# Design review: an antibody Fv against a Paenibacillus DUF4279 domain-containing protein

Target sequence: MSITGNCSLNISSTNLDFDLLGKLNLTPTSVVGKGDFLTSKRKALYDVWIFEIQITNTFPLNNALESIAGHLSNVRHELSSLKSRYDVSLNCYLRSDYAQMGIDIAPEILKSIAELELGLQIHILSFGGVDS

Starting Fv: VH: DVQLQESGPSLVKPSQTLSLTCSVTGDSITNGEWSWIRKFPGNRLEYMGYVMNDGQTFYNPSLKSRISITRDTSKNQYYLDLNSVTTEDTATYYCANNQFQYWGQGTLVTVSA VL: DIVLTQSPATLSVTPGNSVSLSCRASQSVVKLLHWYQQKSHESPRLLIKYAKTLESGIPSRFSGSGSGTDFTLSINSVETEDFGMYFCQQSKKPNWTFGGGTKLEIK

Co-folded model of the target and the binder:
């Protein structure tokens, strides 16, 4: 079974304070500034800060979630402050070539995410195009 | 009070593997990302890559086939291995934390026959 | 890769005068532009983070400005300990990149 994709911590606002975000001790994978061109014709409406971990056959969903949650547990105060100001979410984008997929999230990871008071959004794209 | 210190050989022969250690005190290497940077003769700085809290890595694409960054959390150390070196890899190598606030002292590695 | 072009390459100044160093990015780095000082045989020292935020312990004669693609490091009333190399660095897009540097030297 080949499930790929990413998990990310997303933080957005009309005006992000990047020095405060730096206190998370995470280097963002992507930053978009309000007014930046998203396409030749579209400008970003928000500042967006994203820290993203790729999901591969050798680094599955549980490992990615454990990594993000483990780090955030070390900066819980800073995270709580950001959540009071900004739109903060934990997102997983999962892709499979198969029509059906099962995902498993270990109990200790679920507990860690809950203790961080973060919602977990899961976005699934299942193609169903791979036959035996 | 975070301190980083590079260690390893100062001379490496072409085609060998350059191996360096960064020893970290004052913070755990499981917090954030930990980087390697090098400075070539002529003052050009090049970011090489990082290792993060779970062992995941990012590598400069120009080095991707030759670079490995690993860690030992029990020793609070992380490592650089650069394979198949040439004289063009002669540089001062630095370790640094994820916001480049703290840098090691740097170690000059010369690649020559 | 985002290319950072620093100018001038060398800047000669008499202590007490003020200077400005330029860094231009090939594409927007928003405010994720940082400035470092490096003196001979030393490691780089972070001066300014996020375009304008002074790092703790850095003298207030240093300041930064700009956003997007054009950034400036200013040193008001240069002191003798300020001579050395200055680099900008972007952290918006991996691979993170450095500028070629500006050498600040005594006139």
């Amino acid at each position: 079974m080949s499930i790929t994709g990413n998990c990310s911590l997303n933080i957005s606002s009309t005006n992000l304070d990047f020095d405060l975000l730096g206190k998370l001790n995470l280097t963002p994978t992507s930053v978009v500034g309000k007014g930046d061109f998203l396409t030749s014709k579209r400008k970003a409406l928000y500042d967006v800060w994203i820290f993203e971990i790729q999901i591969t056959n050798t680094f599955p969903l549980n490992n990615a979630l454990e990594s993000i949650a483990g780090h955030l547990s070390n900066v819980r105060h800073e995270l709580s402050s950001l959540k009071s100001r900004y739109d903060v979410s934990l997102n997983c984008y999962l892709r499979s070539d198969y029509a059906q997929m099962g995902i498993d999230i270990a109990p200790e990871i679920l507990k860690s995410i809950a203790e961080l008071e973060l919602g977990l959004q899961i976005h699934i794209l299942s193609f169903g195009g791979v036959d035996s | 009070d975070v301190q980083l210190q590079e260690s390893g050989p100062s001379l490496v022969k072409p085609s060998q593997t350059l191996s360096l250690t960064c020893s970290v005190t004052g913070d755990s290497i499981t917090n954030g990302e930990w980087s390697w940077i090098r400075k070539f003769p002529g003052n050009r700085l090049e970011y090489m890559g990082y290792v993060m809290n779970d062992g995941q890595t990012f590598y400069n694409p120009s080095l991707k086939s030759r670079i490995s960054i690993t860690r030992d959390t029990s020793k609070n150390q992380y490592y650089l291995d650069l394979n198949s070196v040439t004289t063009e890899d002669t540089a001062t190598y630095y370790c640094a934390n994820n916001q480049f606030q703290y840098w090691g002292q740097g170690t000059l590695v010369t690649v020559s026959a | 890769d985002i290319v950072l072009t620093q100018s001038p390459a060398t800047l000669s100044v008499t202590p007490g005068n003020s200077v400005s160093l330029s860094c231009r990015a090939s594409q927007s780095v928003v405010k994720l532009l940082h400035w470092y000082q490096q003196k001979s045989h030393e490691s780089p020292r972070l001066l300014i983070k996020y375009a304008k935020t002074l790092e703790s312990g850095i003298p207030s004669r240093f300041s930064g400005s700009g956003s997007g693609t054009d950034f400036t490091l200013s040193i008001n009333s240069v002191e003798t300990e300020d001579f050395g190399m200055y680099f900008c660095q972007q952290s918006k897009k991996p691979n993170w990149t450095f500028g070629g540097g500006t050498k600040l030297e005594i006139k």

The site spanned the target's helical residues F18, D19 and G22, the N25–P28 loop, the strand through V31, and a neighbouring patch around F51, F59 and S67. The heavy chain (HC) covered the loop and the patch, while the light chain (LC) mainly met F18, D19 and V31.

Numbering is sequential along each chain, and residues without an HC or LC prefix belong to the target. All structures were modelled, and each binding outcome is a prediction drawn from them rather than a measurement.

## Variant 1

HC N53→E/HC N98→L/LC L32→P replaced hydrogen-bond partners of S67 and the N25 backbone, along with a leucine resting on F18 and V31. Under these swaps, predicted affinity fell sharply from that of the starting design. No reliable pose emerged, so the new contacts were unknown. Lost hydrogen bonds or a proline-distorted CDR-L1 could each have contributed.

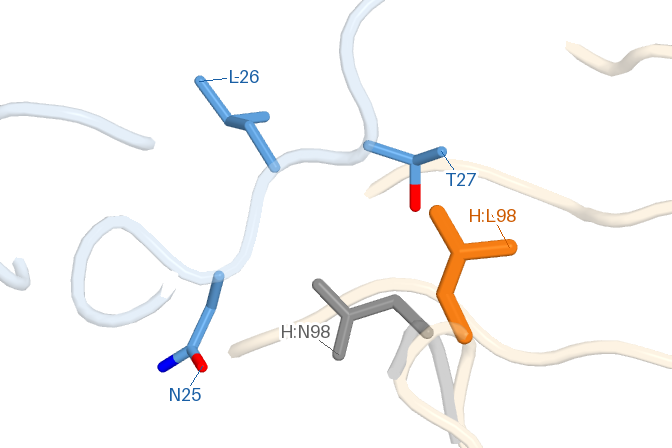
HC N98→L, laid onto the earlier design's pose beside N25, L26 and T27, with the old side chain gray, the new one orange and target residues blue. Here and below, any dashes link polar atoms that lie close in one sampled model; a bond that most other predictions lack is treated as absent in the text.

## Variant 2

HC N98→Q/LC L32→I lengthened the amide that bonded to N25 and moved the branch point of the side chain against F18 and V31. All told, this variant was predicted to bind far more weakly. It could not be placed with confidence. Both swaps preserved chemical character, suggesting that shape mattered at one or both positions.

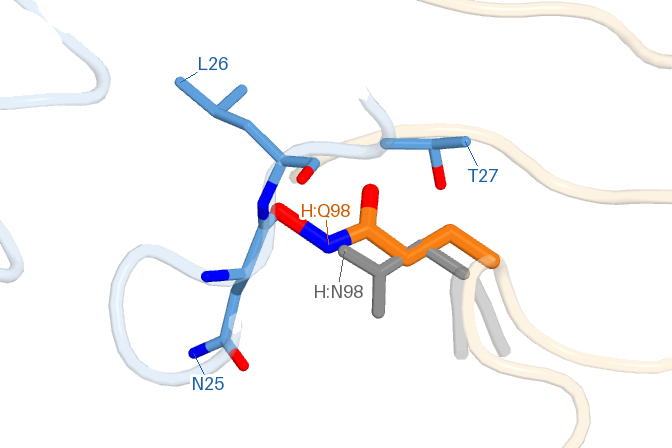
HC N98→Q beside target N25, L26 and T27.

## Variant 3

In HC D54→E/LC Y50→W/LC S91→A, the aspartate had touched F59 and bonded to S67, the tyrosine had lain against F18 and D19, and the serine had grazed P28. After the swaps, the binder was expected to hold on far more loosely than the running best. Its pose was uncertain, though either larger side chain might have crowded the interface.

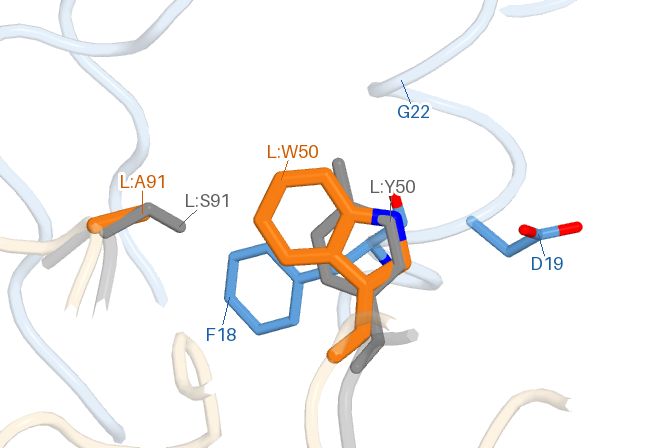
LC Y50→W/LC S91→A with target F18, D19 and G22.

## Variant 4

HC E33→D/HC N98→G shortened a glutamate that touched L26 and bonded to T27 and its backbone, and removed the side chain bonded to N25. Under this pair, computed affinity held steady, and the starting design remained the running best.

HC D33 kept a hydrogen bond to T27, which HC G98 only brushed. A new salt bridge between LC K92 and D36 may have offset the thinner contact with the loop.

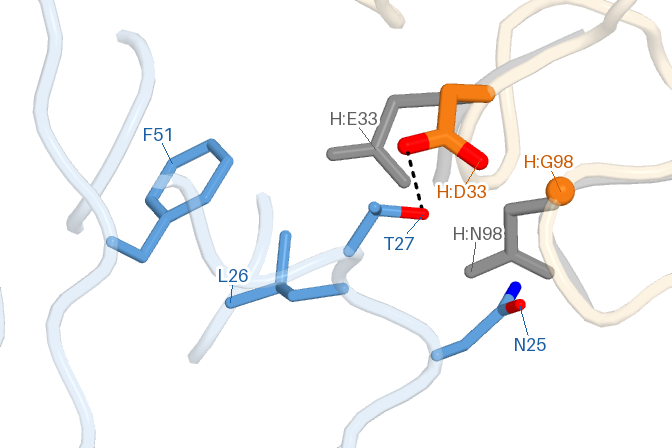
HC E33→D/HC N98→G with target N25, L26, T27 and F51.

## Variant 5

LC Y50→I/LC S91→V put beta-branched side chains in place of the ring on F18 and D19 and the serine near P28. Overall, the variant's modelled binding was much weaker. No dependable pose was found, but isoleucine may have been a poor substitute for a broad aromatic face, or valine too bulky for the serine's space.

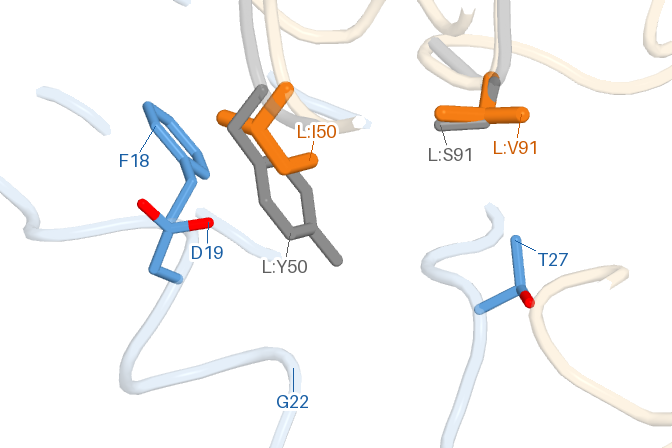
LC Y50→I/LC S91→V with target F18, D19, G22 and T27.

## Variant 6

HC T30→G/HC Q56→R/LC L32→F changed a threonine skimming N74, a glutamine against F59 and the leucine on F18 and V31. Afterwards, the predicted grip was far looser than that of the running best. The binding geometry was unresolved. A charge beside hydrophobic F59 and an oversized ring were both plausible liabilities.

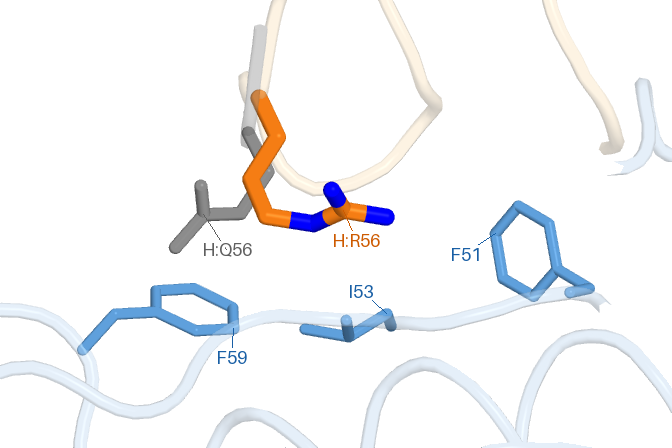
HC Q56→R near target F51, I53 and F59.

## Variant 7

LC L32→F/LC T53→N altered the same leucine on F18 and V31, together with a threonine at the edge of D19. With these swaps, predicted affinity went down. Again there was no trustworthy pose. The phenylalanine shared with variant 6 was a natural suspect, although it was never tested alone.

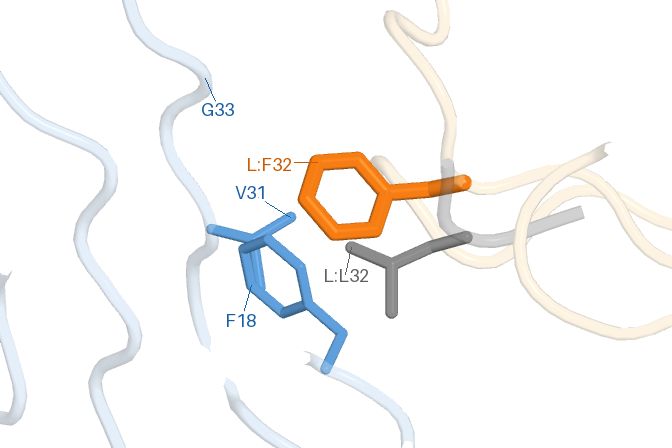
LC L32→F near target F18, V31 and G33.

## Variant 8

HC N98→R/LC T53→D/LC K92→M replaced the asparagine bonded to N25, the threonine near D19 and a lysine lying on V31. On balance, this variant was computed to bind more weakly.

HC R98 stretched along N25–T27, bonding to T27 and the L26 backbone, and LC M92 still covered V31. LC D53, however, sat close to D17 and D19, where repulsion between acids may have outweighed any gain.

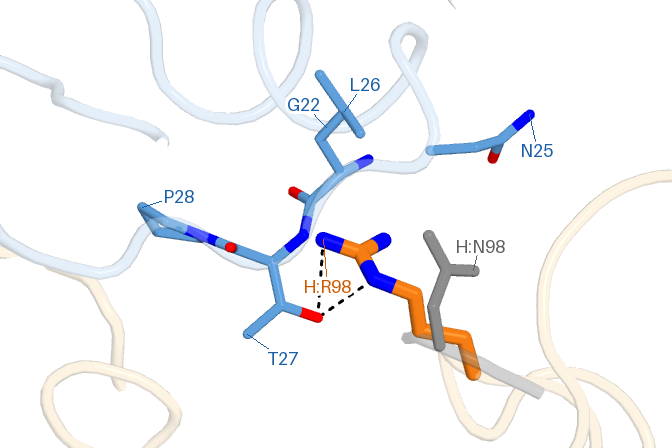
HC N98→R with target G22, N25, L26, T27 and P28.

## Variant 9

LC L32→Y/LC Y50→F changed the leucine on F18 and V31 and the tyrosine on F18 and D19. After this pair, the binder was predicted to hold the target much more loosely than the running best, still the starting design. No pose was firm enough to explain why, though the result fitted the idea that LC position 32 had little room for a ring.

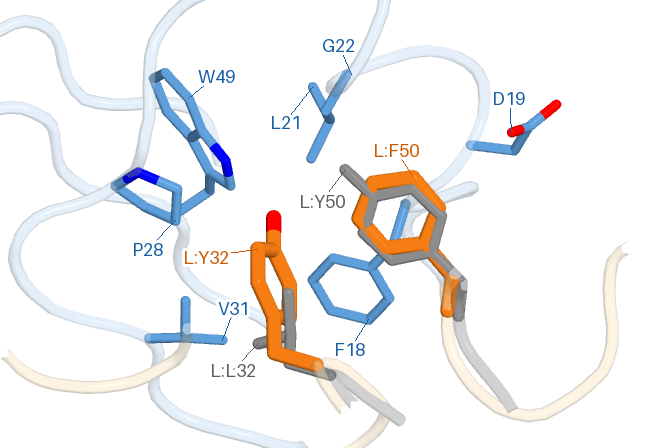
LC L32→Y/LC Y50→F with target residues including F18, D19, P28 and V31.

## Variant 10

LC V30→I/LC P94→Q enlarged a valine touching F18 and G33 and replaced a proline that scarcely reached T29. Under these swaps, predicted affinity went up, and the variant became the running best.

Both new residues kept their predecessors' contacts. Elsewhere, HC Q56 bonded to the Q54 backbone, LC T53 bonded to D19, and LC K92 formed a salt bridge with D36. The benefit may therefore have come from a small resettling of the whole Fv.

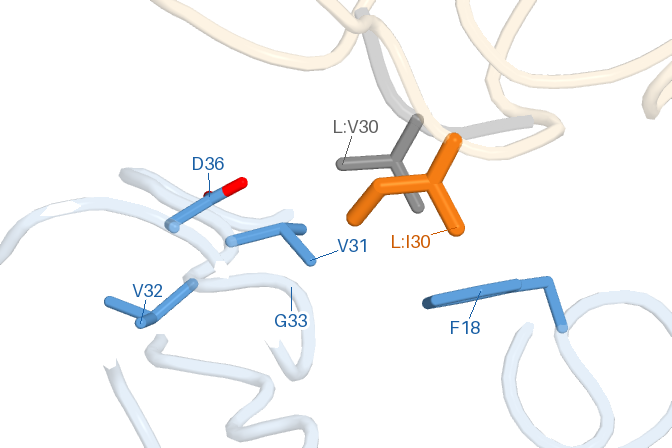
LC V30→I with target F18, V31, V32, G33 and D36.

## Variant 11

LC I30→K/LC T53→P/LC K92→R changed the isoleucine on F18 and G33, the threonine bonded to D19 and the lysine paired with D36. All told, the variant was expected to bind far more weakly. Its placement was uncertain. Proline lacks threonine's hydroxyl, and lysine may have been ill suited to the nonpolar surface at F18.

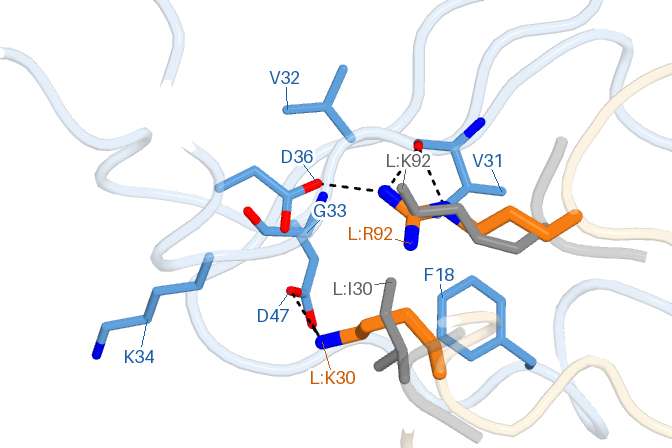
LC I30→K/LC K92→R with target residues including F18, V31, G33 and D36.

## Variant 12

In HC G32→Y/LC I30→T/LC K92→R, the glycine had made no consistent contact, the isoleucine had met F18 and G33, and the lysine had paired with D36. After the swaps, the modelled hold was far looser than that of the running best.

LC R92 kept the salt bridge and bonded to the V31 backbone, while HC Y32 grazed N25. D19 lost its bond to LC T53 but paired with LC K49. LC T30 left F18 and hardly reached G33, so lost hydrophobic packing was a plausible cause, consistent with variant 11.

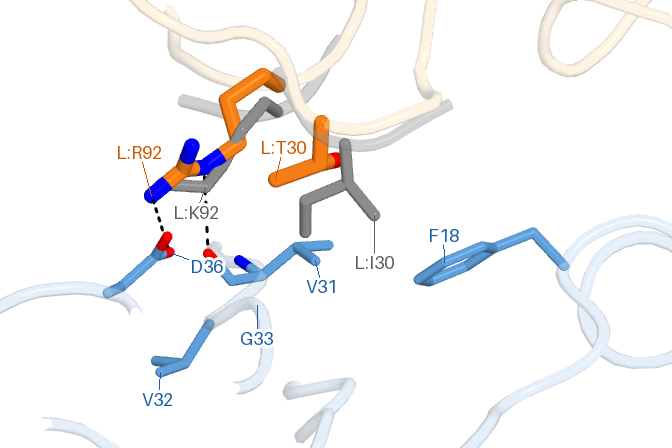
LC I30→T/LC K92→R with target F18, V31, V32, G33 and D36.

## Variant 13

HC G32→N/HC Q56→L replaced that same uninvolved glycine and a glutamine that by then touched I53 and bonded to the Q54 backbone. Under this pair, predicted affinity rose sharply, and both swaps were carried forward.

HC L56 lay against I53 and F59, while HC D54 left F59. HC N32 only brushed N25, but HC N31 gained a backbone hydrogen bond to it, and HC Y50 settled against T27. Leucine probably suited the hydrophobic patch, although a repositioned CDR-H1 could also have helped.

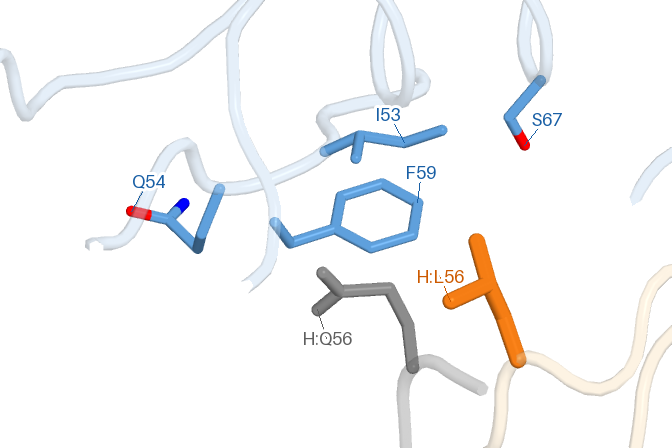
HC Q56→L with target I53, Q54, F59 and S67.

## Variant 14

HC E33→Q/HC Q99→K/LC W96→L changed the glutamate engaging L26 and T27, a glutamine bonded to N25 and a tryptophan on T27. Taken together, the variant was predicted to bind more strongly, and it became the running best.

HC Q33 kept the hydrogen bonds to T27, HC K99 bonded to N25 and the G22 backbone, and LC L96 barely reached T27. LC K49 paired with D19, although HC N53 and HC D54 lost their bonds to H71, and HC N98 its bond to T27. A neutral amide may have been easier to bury against the loop, and lysine may have suited the exposed backbone carbonyl of G22.

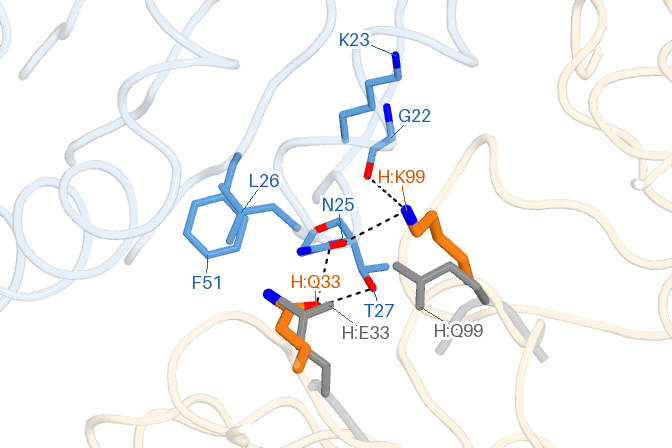
HC E33→Q/HC Q99→K with target residues including G22, N25, L26 and T27.

## Variant 15

LC S91→A/LC Q94→N trimmed the serine near P28 and a glutamine that now lay on T29, bonded backbone to backbone. After these swaps, the binder was expected to hold on about as tightly as the running best, and neither was kept.

Their contacts were unchanged, as suits a hydrogen bond that uses no side chain. The apparent tolerance of LC A91 also hinted that variant 3 had suffered from its other swaps.

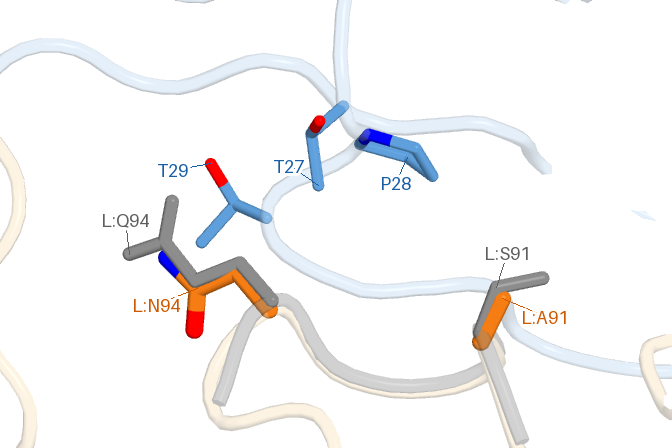
LC S91→A/LC Q94→N with target T27, P28 and T29.

## Variant 16

HC N32→D/HC M52→V/LC Y50→F replaced an asparagine on N25, a methionine on F51 and H71, and the tyrosine that covered F18 and D19 and now bonded to the F18 backbone. Under these swaps, computed affinity went down.

HC D32 stayed on N25, HC V52 traded F51 for L26, and LC F50 kept its packing without the hydrogen bond. HC D54 also lost its bond to S67, and HC K99 its bond to N25. These losses probably outweighed new contacts made by HC L56 and HC N98.

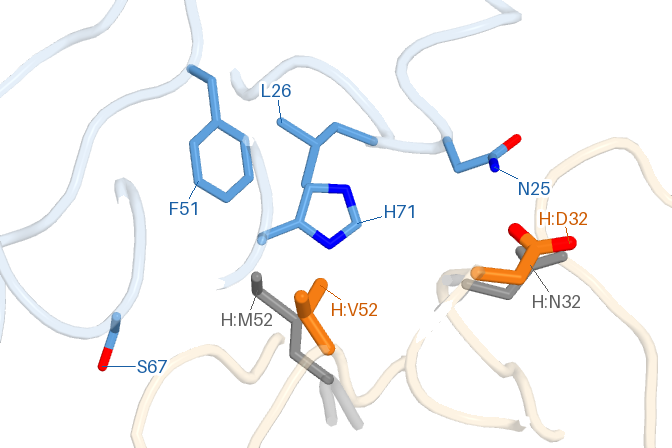
HC N32→D/HC M52→V with target N25, L26, F51, S67 and H71.

## The final design

Variant 14 was the best overall, predicted to bind far more strongly than the start. It carried HC G32→N/HC E33→Q/HC Q56→L/HC Q99→K and LC V30→I/LC P94→Q/LC W96→L.

Final Fv: VH: DVQLQESGPSLVKPSQTLSLTCSVTGDSITNNQWSWIRKFPGNRLEYMGYVMNDGLTFYNPSLKSRISITRDTSKNQYYLDLNSVTTEDTATYYCANNKFQYWGQGTLVTVSA VL: DIVLTQSPATLSVTPGNSVSLSCRASQSVIKLLHWYQQKSHESPRLLIKYAKTLESGIPSRFSGSGSGTDFTLSINSVETEDFGMYFCQQSKKQNLTFGGGTKLEIK

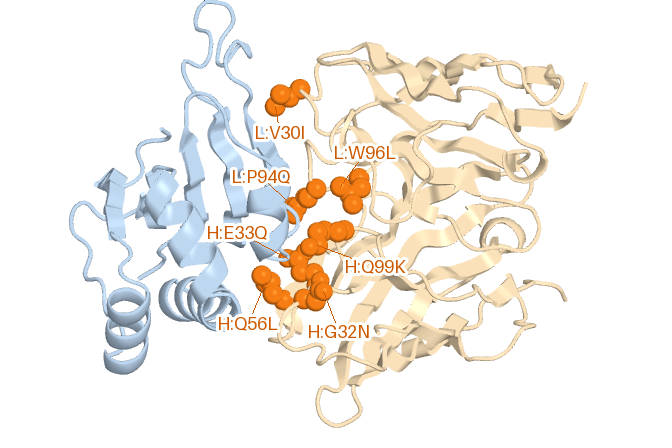
The whole final complex, with the target pale blue, the binder pale orange and side chains that differ from the start as orange spheres.

## What this target wants

No swap was tested alone, so preferences at single positions are inferences. The predictions favored hydrophobic packing on both sides of the N25–P28 loop. On one side, LC I30, LC L32 and LC Y50 covered the surface around F18 and V31. On the other, HC M52 and HC L56 met F51, I53 and F59.

Between them, the favored design offered neutral amides at HC positions 32, 33 and 98, with HC K99 reaching G22 and N25. Lysines at LC 49 and 92 complemented D19 and D36, and HC D54 bonded to S67. LC 94 bonded through its backbone and accepted either glutamine or asparagine.

Every variant that replaced LC L32 or LC Y50 was predicted to bind more weakly, even when the swap was conservative. The predictions also argued against a polar or charged side chain at LC 30, an acid at LC 53 beside D17 and D19, and new prolines at light-chain contact positions.